# Recognition of a GspH Domain by a Nanobody

The target was the general secretion pathway GspH domain-containing protein of Desulfohalobium retbaense.

Target sequence: MISSQGAELRSAVRSTRSHLMQARLEALKRYSTITFSLSQNGYNATNSDGNVLLFSKKFPRGVSAVVSSENEEFNFTPLGVVKNKNGRAKSFVFDVKNNKNDSVRMRISAAGNIKVMD

Starting nanobody (both chains numbered sequentially): QVQLVESGGGLVQTGGSLRLSCAASGRTDDIQNMGWFRQAPGKEREFVSSIQWIVGKTFYANSVKGRFTISRDNAKNTVYLQMNSLKAEDTAVYYCAAGTRPIAAGRSPSDYAYWGQGTQVTVSS

Folding the sequences together gives this model.
Amino acid sequence: MISSQGAELRSAVRSTRSHLMQARLEALKRYSTITFSLSQNGYNATNSDGNVLLFSKKFPRGVSAVVSSENEEFNFTPLGVVKNKNGRAKSFVFDVKNNKNDSVRMRISAAGNIKVMD
Amino acid sequence: QVQLVESGGGLVQTGGSLRLSCAASGRTDDIQNMGWFRQAPGKEREFVSSIQWIVGKTFYANSVKGRFTISRDNAKNTVYLQMNSLKAEDTAVYYCAAGTRPIAAGRSPSDYAYWGQGTQVTVSS
Repeated sequence: MISSQGAELRSAVRSTRSHLMQARLEALKRYSTITFSLSQNGYNATNSDGNVLLFSKKFPRGVSAVVSSENEEFNFTPLGVVKNKNGRAKSFVFDVKNNKNDSVRMRISAAGNIKVMD
Repeated sequence: QVQLVESGGGLVQTGGSLRLSCAASGRTDDIQNMGWFRQAPGKEREFVSSIQWIVGKTFYANSVKGRFTISRDNAKNTVYLQMNSLKAEDTAVYYCAAGTRPIAAGRSPSDYAYWGQGTQVTVSS
């Protein structure tokens, strides 16, 4: 039997993947950099100067991301390459977890591919 | 709603430091942004700094960059403003603000629905 916390985790992961894909597609569509910001509590996406918000999402109660600092930023560029704040092409990996120690790992490659890894 | 209480204001000499705090209470689950504004006598309320509550991204007015640092404690629903290298022109009433709409940097007073009563900061030469 799947617990409600396990179902909430999988739903949050699906939503996060969809929003990452949206940010990538918006960068291509707008031909401009879209910055994705991720914290323990949720994420958002903005244009490069931060003045236009595309979306802002809070993880459901009991779900969080594991991040190495207070937040992580990565940039979806107009040509599909994912870069860090210093302009270097980079892949990103983070876990999304619940209060039951279930976790799901997500990876965004420098080429812009978004993968849910178990 | 949301209630905001500022503290930490006072009198300080030029070059000194102060740390402001703003504690939020009430329906705090809806907070999307918190920020600091200031108003000197005879002037409009101006943006100082803000933090996106969910992701922790910070924004600053050009006049305070490098001198002021906004930070938060999510467990206490509290935002802080560390003010270093204070100048006479920093003298003002400082207001804490909270917004519940998803917004980008939150540089406009109209981005925020809730306001504290303010705390006086006076920088003397």

All structures and binding effects described here were computed, not measured.

## Trial 1: Q52->Y and I54->W

When Q52->Y and I54->W were tested together in CDR2, the variant was predicted to fall far behind the starting design. Binder Q52 had hydrogen-bonded to target N44, while I54 had made a backbone hydrogen bond to target S39 and rested against G42, K57 and K58. The variant could not be placed reliably on the target. Two aromatic rings may have been too bulky here, though neither could be blamed individually.

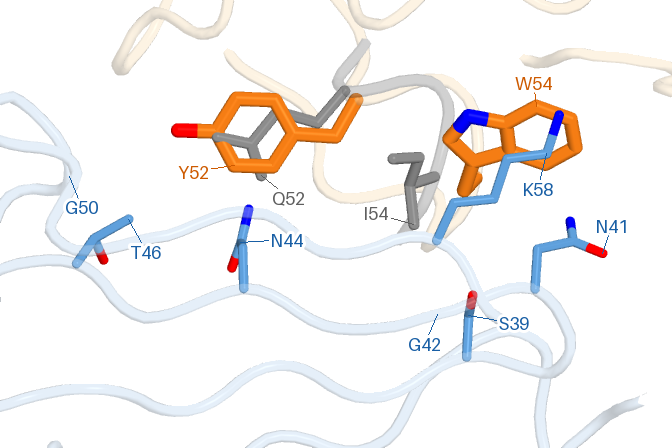
Q52->Y and I54->W, laid onto the earlier design's pose near target S39, G42, N44 and K58, with old side chains gray, new ones orange and target residues blue. The close-ups each come from a single predicted structure, whose polar contacts are dashed; the text follows the consensus of the predictions, so the two can differ.

## Trial 2: A105->S

The A105->S variant's predicted affinity stayed about level with that of the starting design, which remained the current lead. Alanine and serine at this CDR3 position both merely grazed target G50, and the added hydroxyl found no partner.

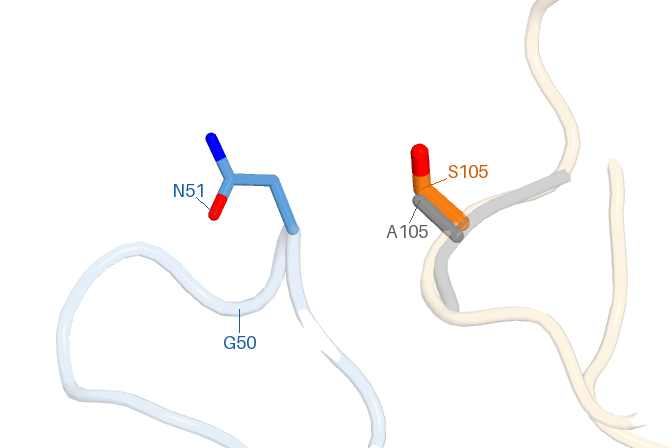
A105->S beside target G50 and N51.

## Trial 3: K57->R and A105->R

Following K57->R in CDR2 and A105->R in CDR3, the complex showed essentially unchanged predicted binding, and neither was kept. Binder K57 had formed a salt bridge with target E73, whereas R57 hydrogen-bonded to target T46 and the backbone of S48. Binder R105 lay against target N51 and hydrogen-bonded to it and to the D49 backbone. These new bonds may simply have offset the lost ion pair.

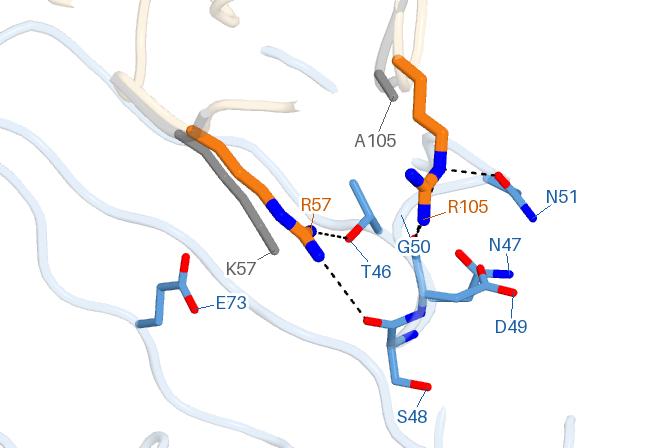
K57->R and A105->R with target T46, S48, D49, N51 and E73.

## Trial 4: I54->E

Our model suggested that I54->E severely hindered recognition of the target, and it was dropped. In place of the isoleucine's packing against target G42, K57 and K58, no dependable binding arrangement emerged. Two nearby lysines might seem to invite an acid, but their long hydrocarbon stems can also serve as a nonpolar surface. Setting a carboxylate against that surface probably cost too much in lost hydration.

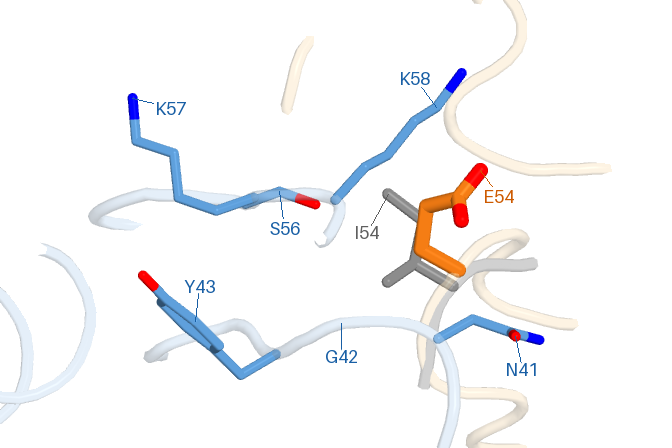
I54->E near target G42, K57 and K58.

## Trial 5: I103->V and A105->Y

For this binder, the CDR3 pair I103->V and A105->Y was predicted to help binding, and the variant became the current lead. Binder I103 had brushed target L53, and V103 brushed both L53 and N51. Y105 went beyond alanine's glancing contact with target G50, packing against N51 and forming a backbone hydrogen bond to it.

Between them, binder A104 gained packing against target T46 and two hydrogen bonds to N51, one joining the two backbones. The benefit plausibly came from a better-seated loop, although the two substitutions' shares could not be separated.

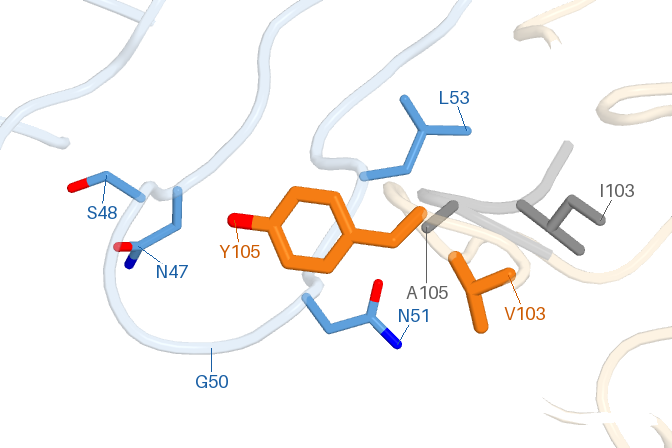
I103->V and A105->Y near target G50, N51 and L53.

## Trial 6: P109->E

Consider P109->E, which tended to leave predicted binding alone and was not retained. Neither proline nor glutamate at this CDR3 position made lasting contact with the target, so the new charge apparently had nothing to act on.

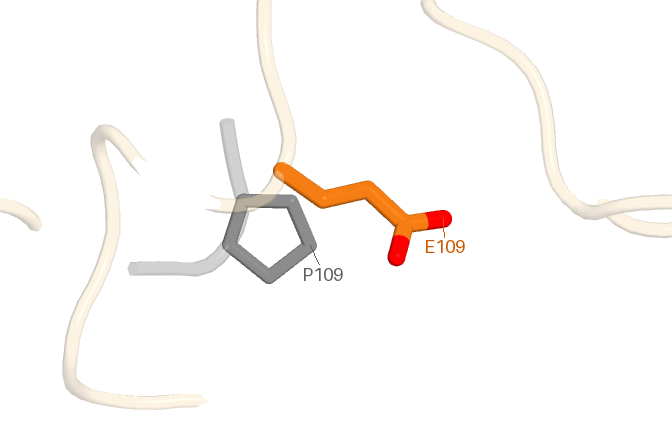
P109->E, with no target residue close enough to be drawn.

## Trial 7: V55->A and G56->I

When V55->A and G56->I were tested in CDR2, the variant came out far behind the current lead in the predictions and was discarded. Binder A55 still met target S37, Y43 and N44, as valine had, and showed a backbone hydrogen bond to N71. G56 had skimmed target E70 and N71, while I56 leaned on S39.

Elsewhere, binder Y105 gained contact with target G50, but framework R72 lost its salt bridge to target E70, and A104 lost its T46 packing and its backbone-to-backbone bond with N51. Such scattered losses suggested that the whole binder had shifted, whether from the smaller side chain at 55, the loss of a flexible glycine at 56, or both.

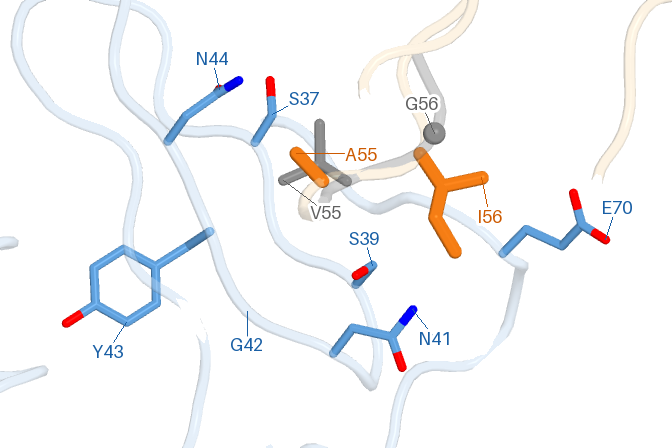
V55->A and G56->I among target S37, S39, Y43, N44 and E70.

## Trial 8: I54->V

The I54->V variant's affinity was predicted to stay level with the current lead, which was kept. Valine preserved the backbone hydrogen bond to target S39 and the packing against G42 and K58, while giving up S56 and K57. Those last two contacts seemed dispensable as long as the side chain remained aliphatic.

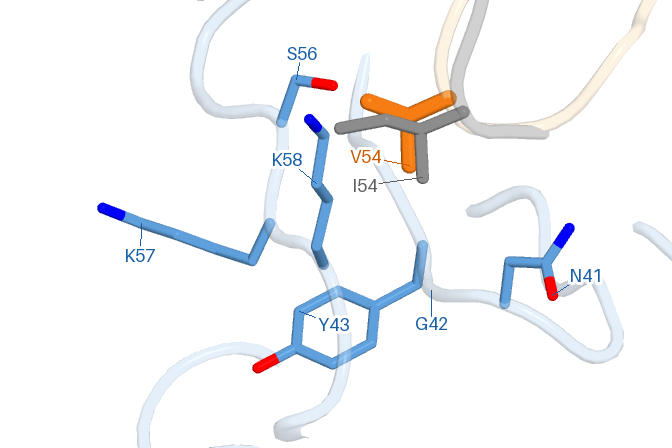
I54->V near target G42, S56, K57 and K58.

## Trial 9: Y105->F

Following Y105->F, the modelled complex bound about as well as before, and tyrosine stayed. Phenylalanine retained the backbone hydrogen bond and packing with target N51 and added contact with S48. The tyrosine hydroxyl therefore appeared to contribute little.

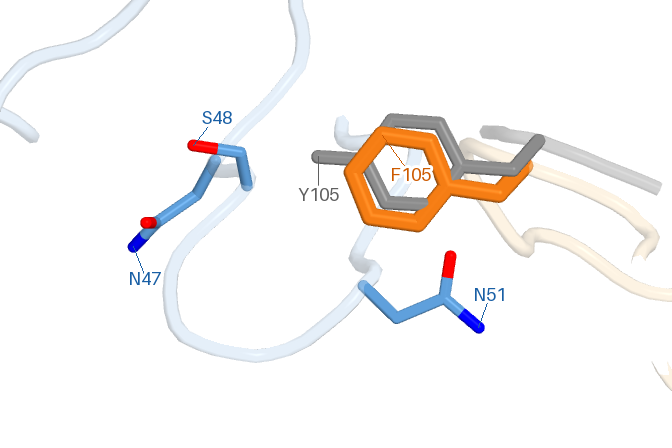
Y105->F beside target S48 and N51.

## Trial 10: G106->A

Our model suggested that G106->A in CDR3 enhanced recognition of the target, and it joined the current lead. The contacts did not explain the gain. Glycine had grazed target N51, alanine had no persistent partner, and binder I54 and Y105 ceased to pack against target K57 and N51, respectively. Alanine restricts backbone motion more than glycine does, so it may have steadied the loop in a shape suited to binding.

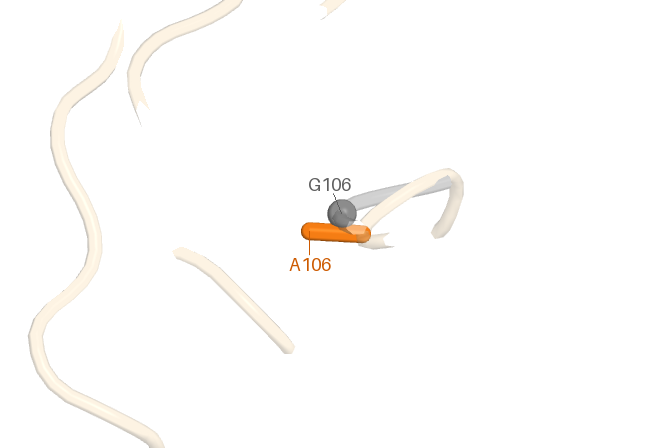
G106->A, with no target residue near enough to be shown.

## Trial 11: A104->P

For this binder, A104->P in CDR3 was predicted to hinder binding greatly and was rejected. Proline kept alanine's packing against target T46 and N51 and extended it to V52 and L53, but the backbone-to-backbone hydrogen bond with N51 disappeared. Binder Q32 also traded contact with target L53 for a hydrogen bond to S56, and I54 regained target K57. Proline has no amide hydrogen to donate, and its ring may also have been too large for a close-fitting site.

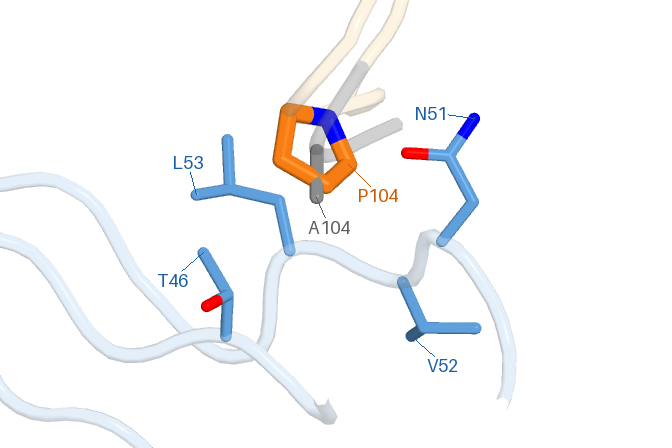
A104->P against target T46, N51, V52 and L53.

## Trial 12: I54->L

Consider I54->L, which made little difference to predicted binding and was not carried forward. Leucine kept the backbone bond to target S39 and the packing against G42 and K58, and also reached N41 and K57. Meanwhile, binder framework residue N74 lost its hydrogen bond to target N41. As with valine, the site seemed indifferent to the exact shape of a medium-sized aliphatic group.

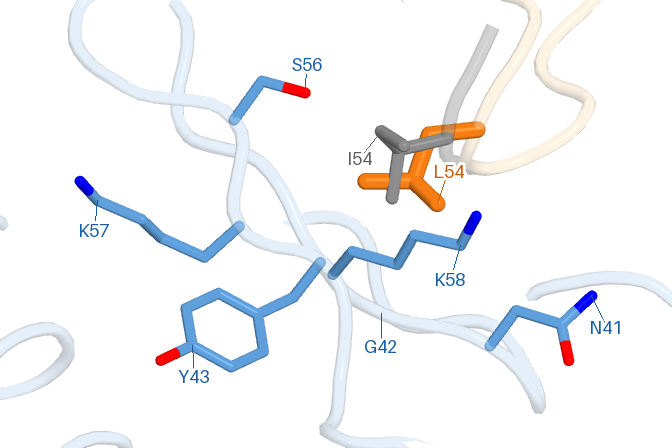
I54->L near target N41, G42, K57 and K58.

## Trial 13: Q32->L

When Q32->L was tested in CDR1, it came out ahead in the predictions and became the current lead. Both glutamine and leucine lay against target L53, so the contact partner did not change. The likely difference was chemical: a nonpolar leucine can cover another leucine without the cost of drawing a polar amide out of water.

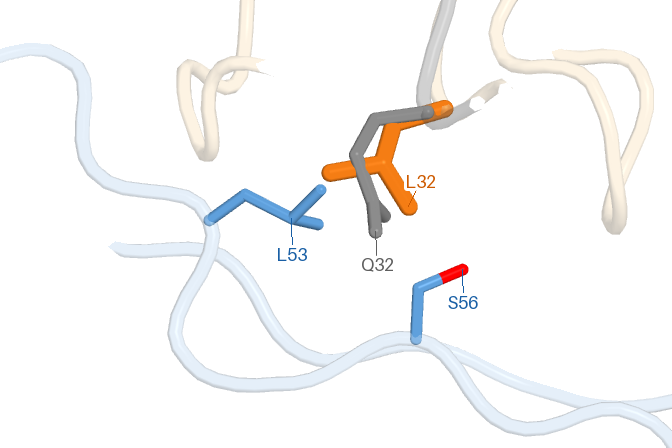
Q32->L beside target L53 and S56.

## Trial 14: P102->I

The P102->I variant's predicted affinity sank far below the current lead, and proline was retained. In CDR3, P102 had both packed against target L53 and shared a backbone-to-backbone hydrogen bond with it. Isoleucine lost that bond and only brushed N51, V52 and L53. The proline ring probably held the main chain in position for pairing, a role that hydrophobicity alone could not fill.

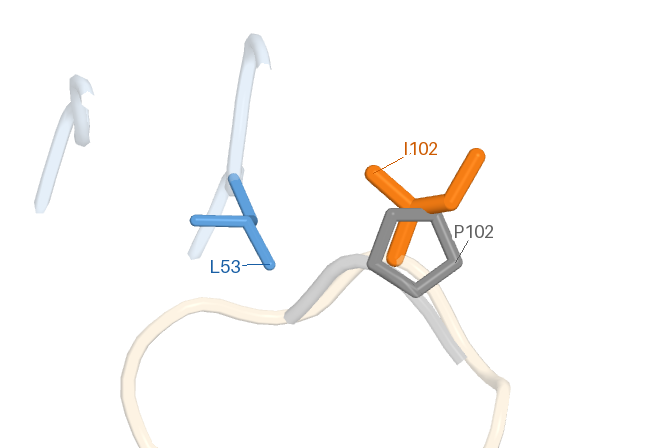
P102->I beside target L53.

## Trial 15: A104->T

Following A104->T, the complex showed sharply impaired predicted binding, and the substitution was dropped. Threonine kept alanine's packing against target T46 and N51 and both hydrogen bonds to N51, and even added one to the V52 backbone. The contacts thus offered no explanation. Taken with the proline result, the loss suggested that this site had little room for more than a methyl group.

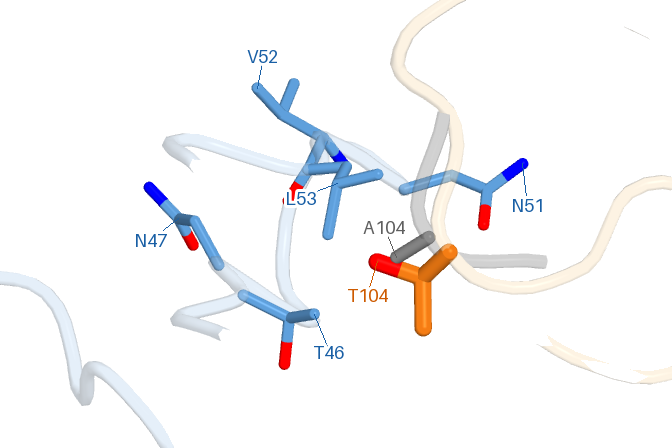
A104->T among target T46, N51, V52 and L53.

## Trial 16: Y105->R

Our model suggested that Y105->R did not appreciably affect recognition, so the current lead stood. Arginine maintained the backbone hydrogen bond to target N51 and added side-chain packing against it. Since tyrosine, phenylalanine and arginine all made that bond and fared alike, the main chain seemed to matter more here than the side chain.

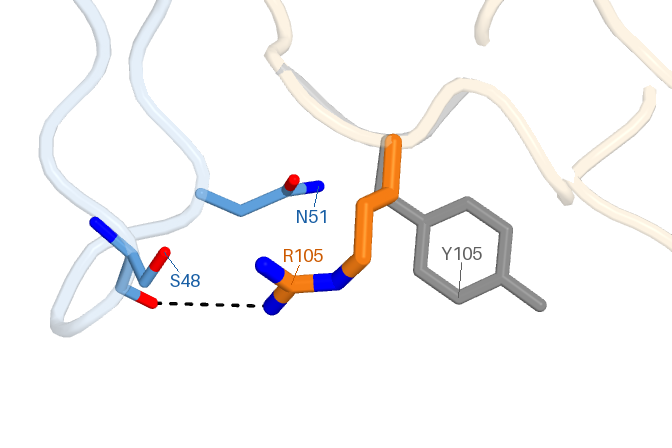
Y105->R beside target S48 and N51.

## Trial 17: Q52->L

For this binder, Q52->L was predicted to hinder binding and was not adopted. Glutamine had hydrogen-bonded to target N44, whereas leucine made only glancing contact with N44 and L53. The swap that had helped at binder position 32 probably hurt here because it removed a working polar interaction without supplying close packing.

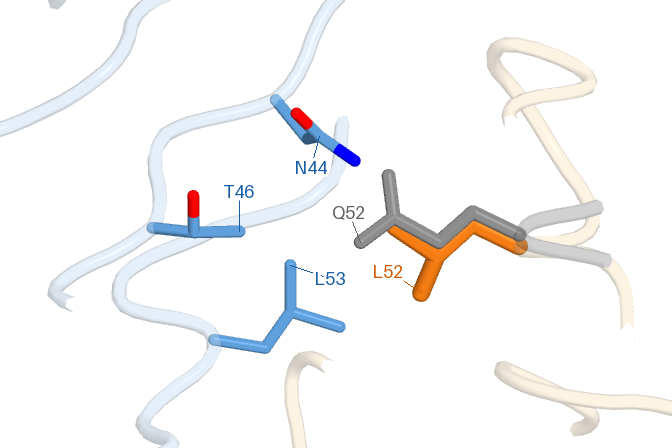
Q52->L near target N44, T46 and L53.

## What the target wants from a binder

The best design carried Q32->L, I103->V, A105->Y and G106->A. It had a confidently modelled interface and was predicted to bind far better than the starting nanobody.

Final sequence: QVQLVESGGGLVQTGGSLRLSCAASGRTDDILNMGWFRQAPGKEREFVSSIQWIVGKTFYANSVKGRFTISRDNAKNTVYLQMNSLKAEDTAVYYCAAGTRPVAYARSPSDYAYWGQGTQVTVSS

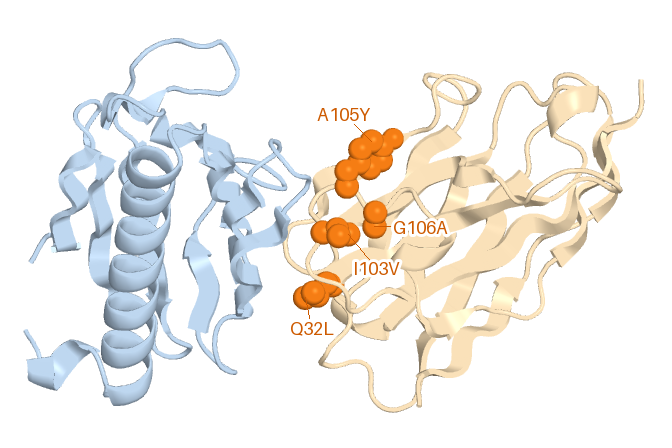
The whole final complex, with the target pale blue, the binder pale orange and side chains that differ from the start shown as orange spheres.

The predictions favor a CDR3 whose backbone pairs with target N51 and L53. That pairing is best served by proline at binder position 102 and alanine at 104, with alanine preferred to glycine at 106. Position 105 accepts aromatic or basic side chains, and 109 tolerates an acid. In CDR1, position 32 favors leucine against target L53.

In CDR2, the predictions favor glutamine at 52 to hydrogen-bond with target N44, and isoleucine, valine or leucine at 54 against target G42 and K58. Binder V55, on the strand residues S37, Y43 and N44, is best left together with G56. The final model also holds salt bridges from binder K57 and R72 to target E73 and E70, and a hydrogen bond from binder N74 to target N41, although none was tested in isolation.

The predictions argue against an acid at 54, aromatic rings at 52 and 54 together, leucine at 52, isoleucine at 102, and proline or threonine at 104. Throughout, a well-seated backbone and suitably matched side chains appeared to count for more than additional contacts.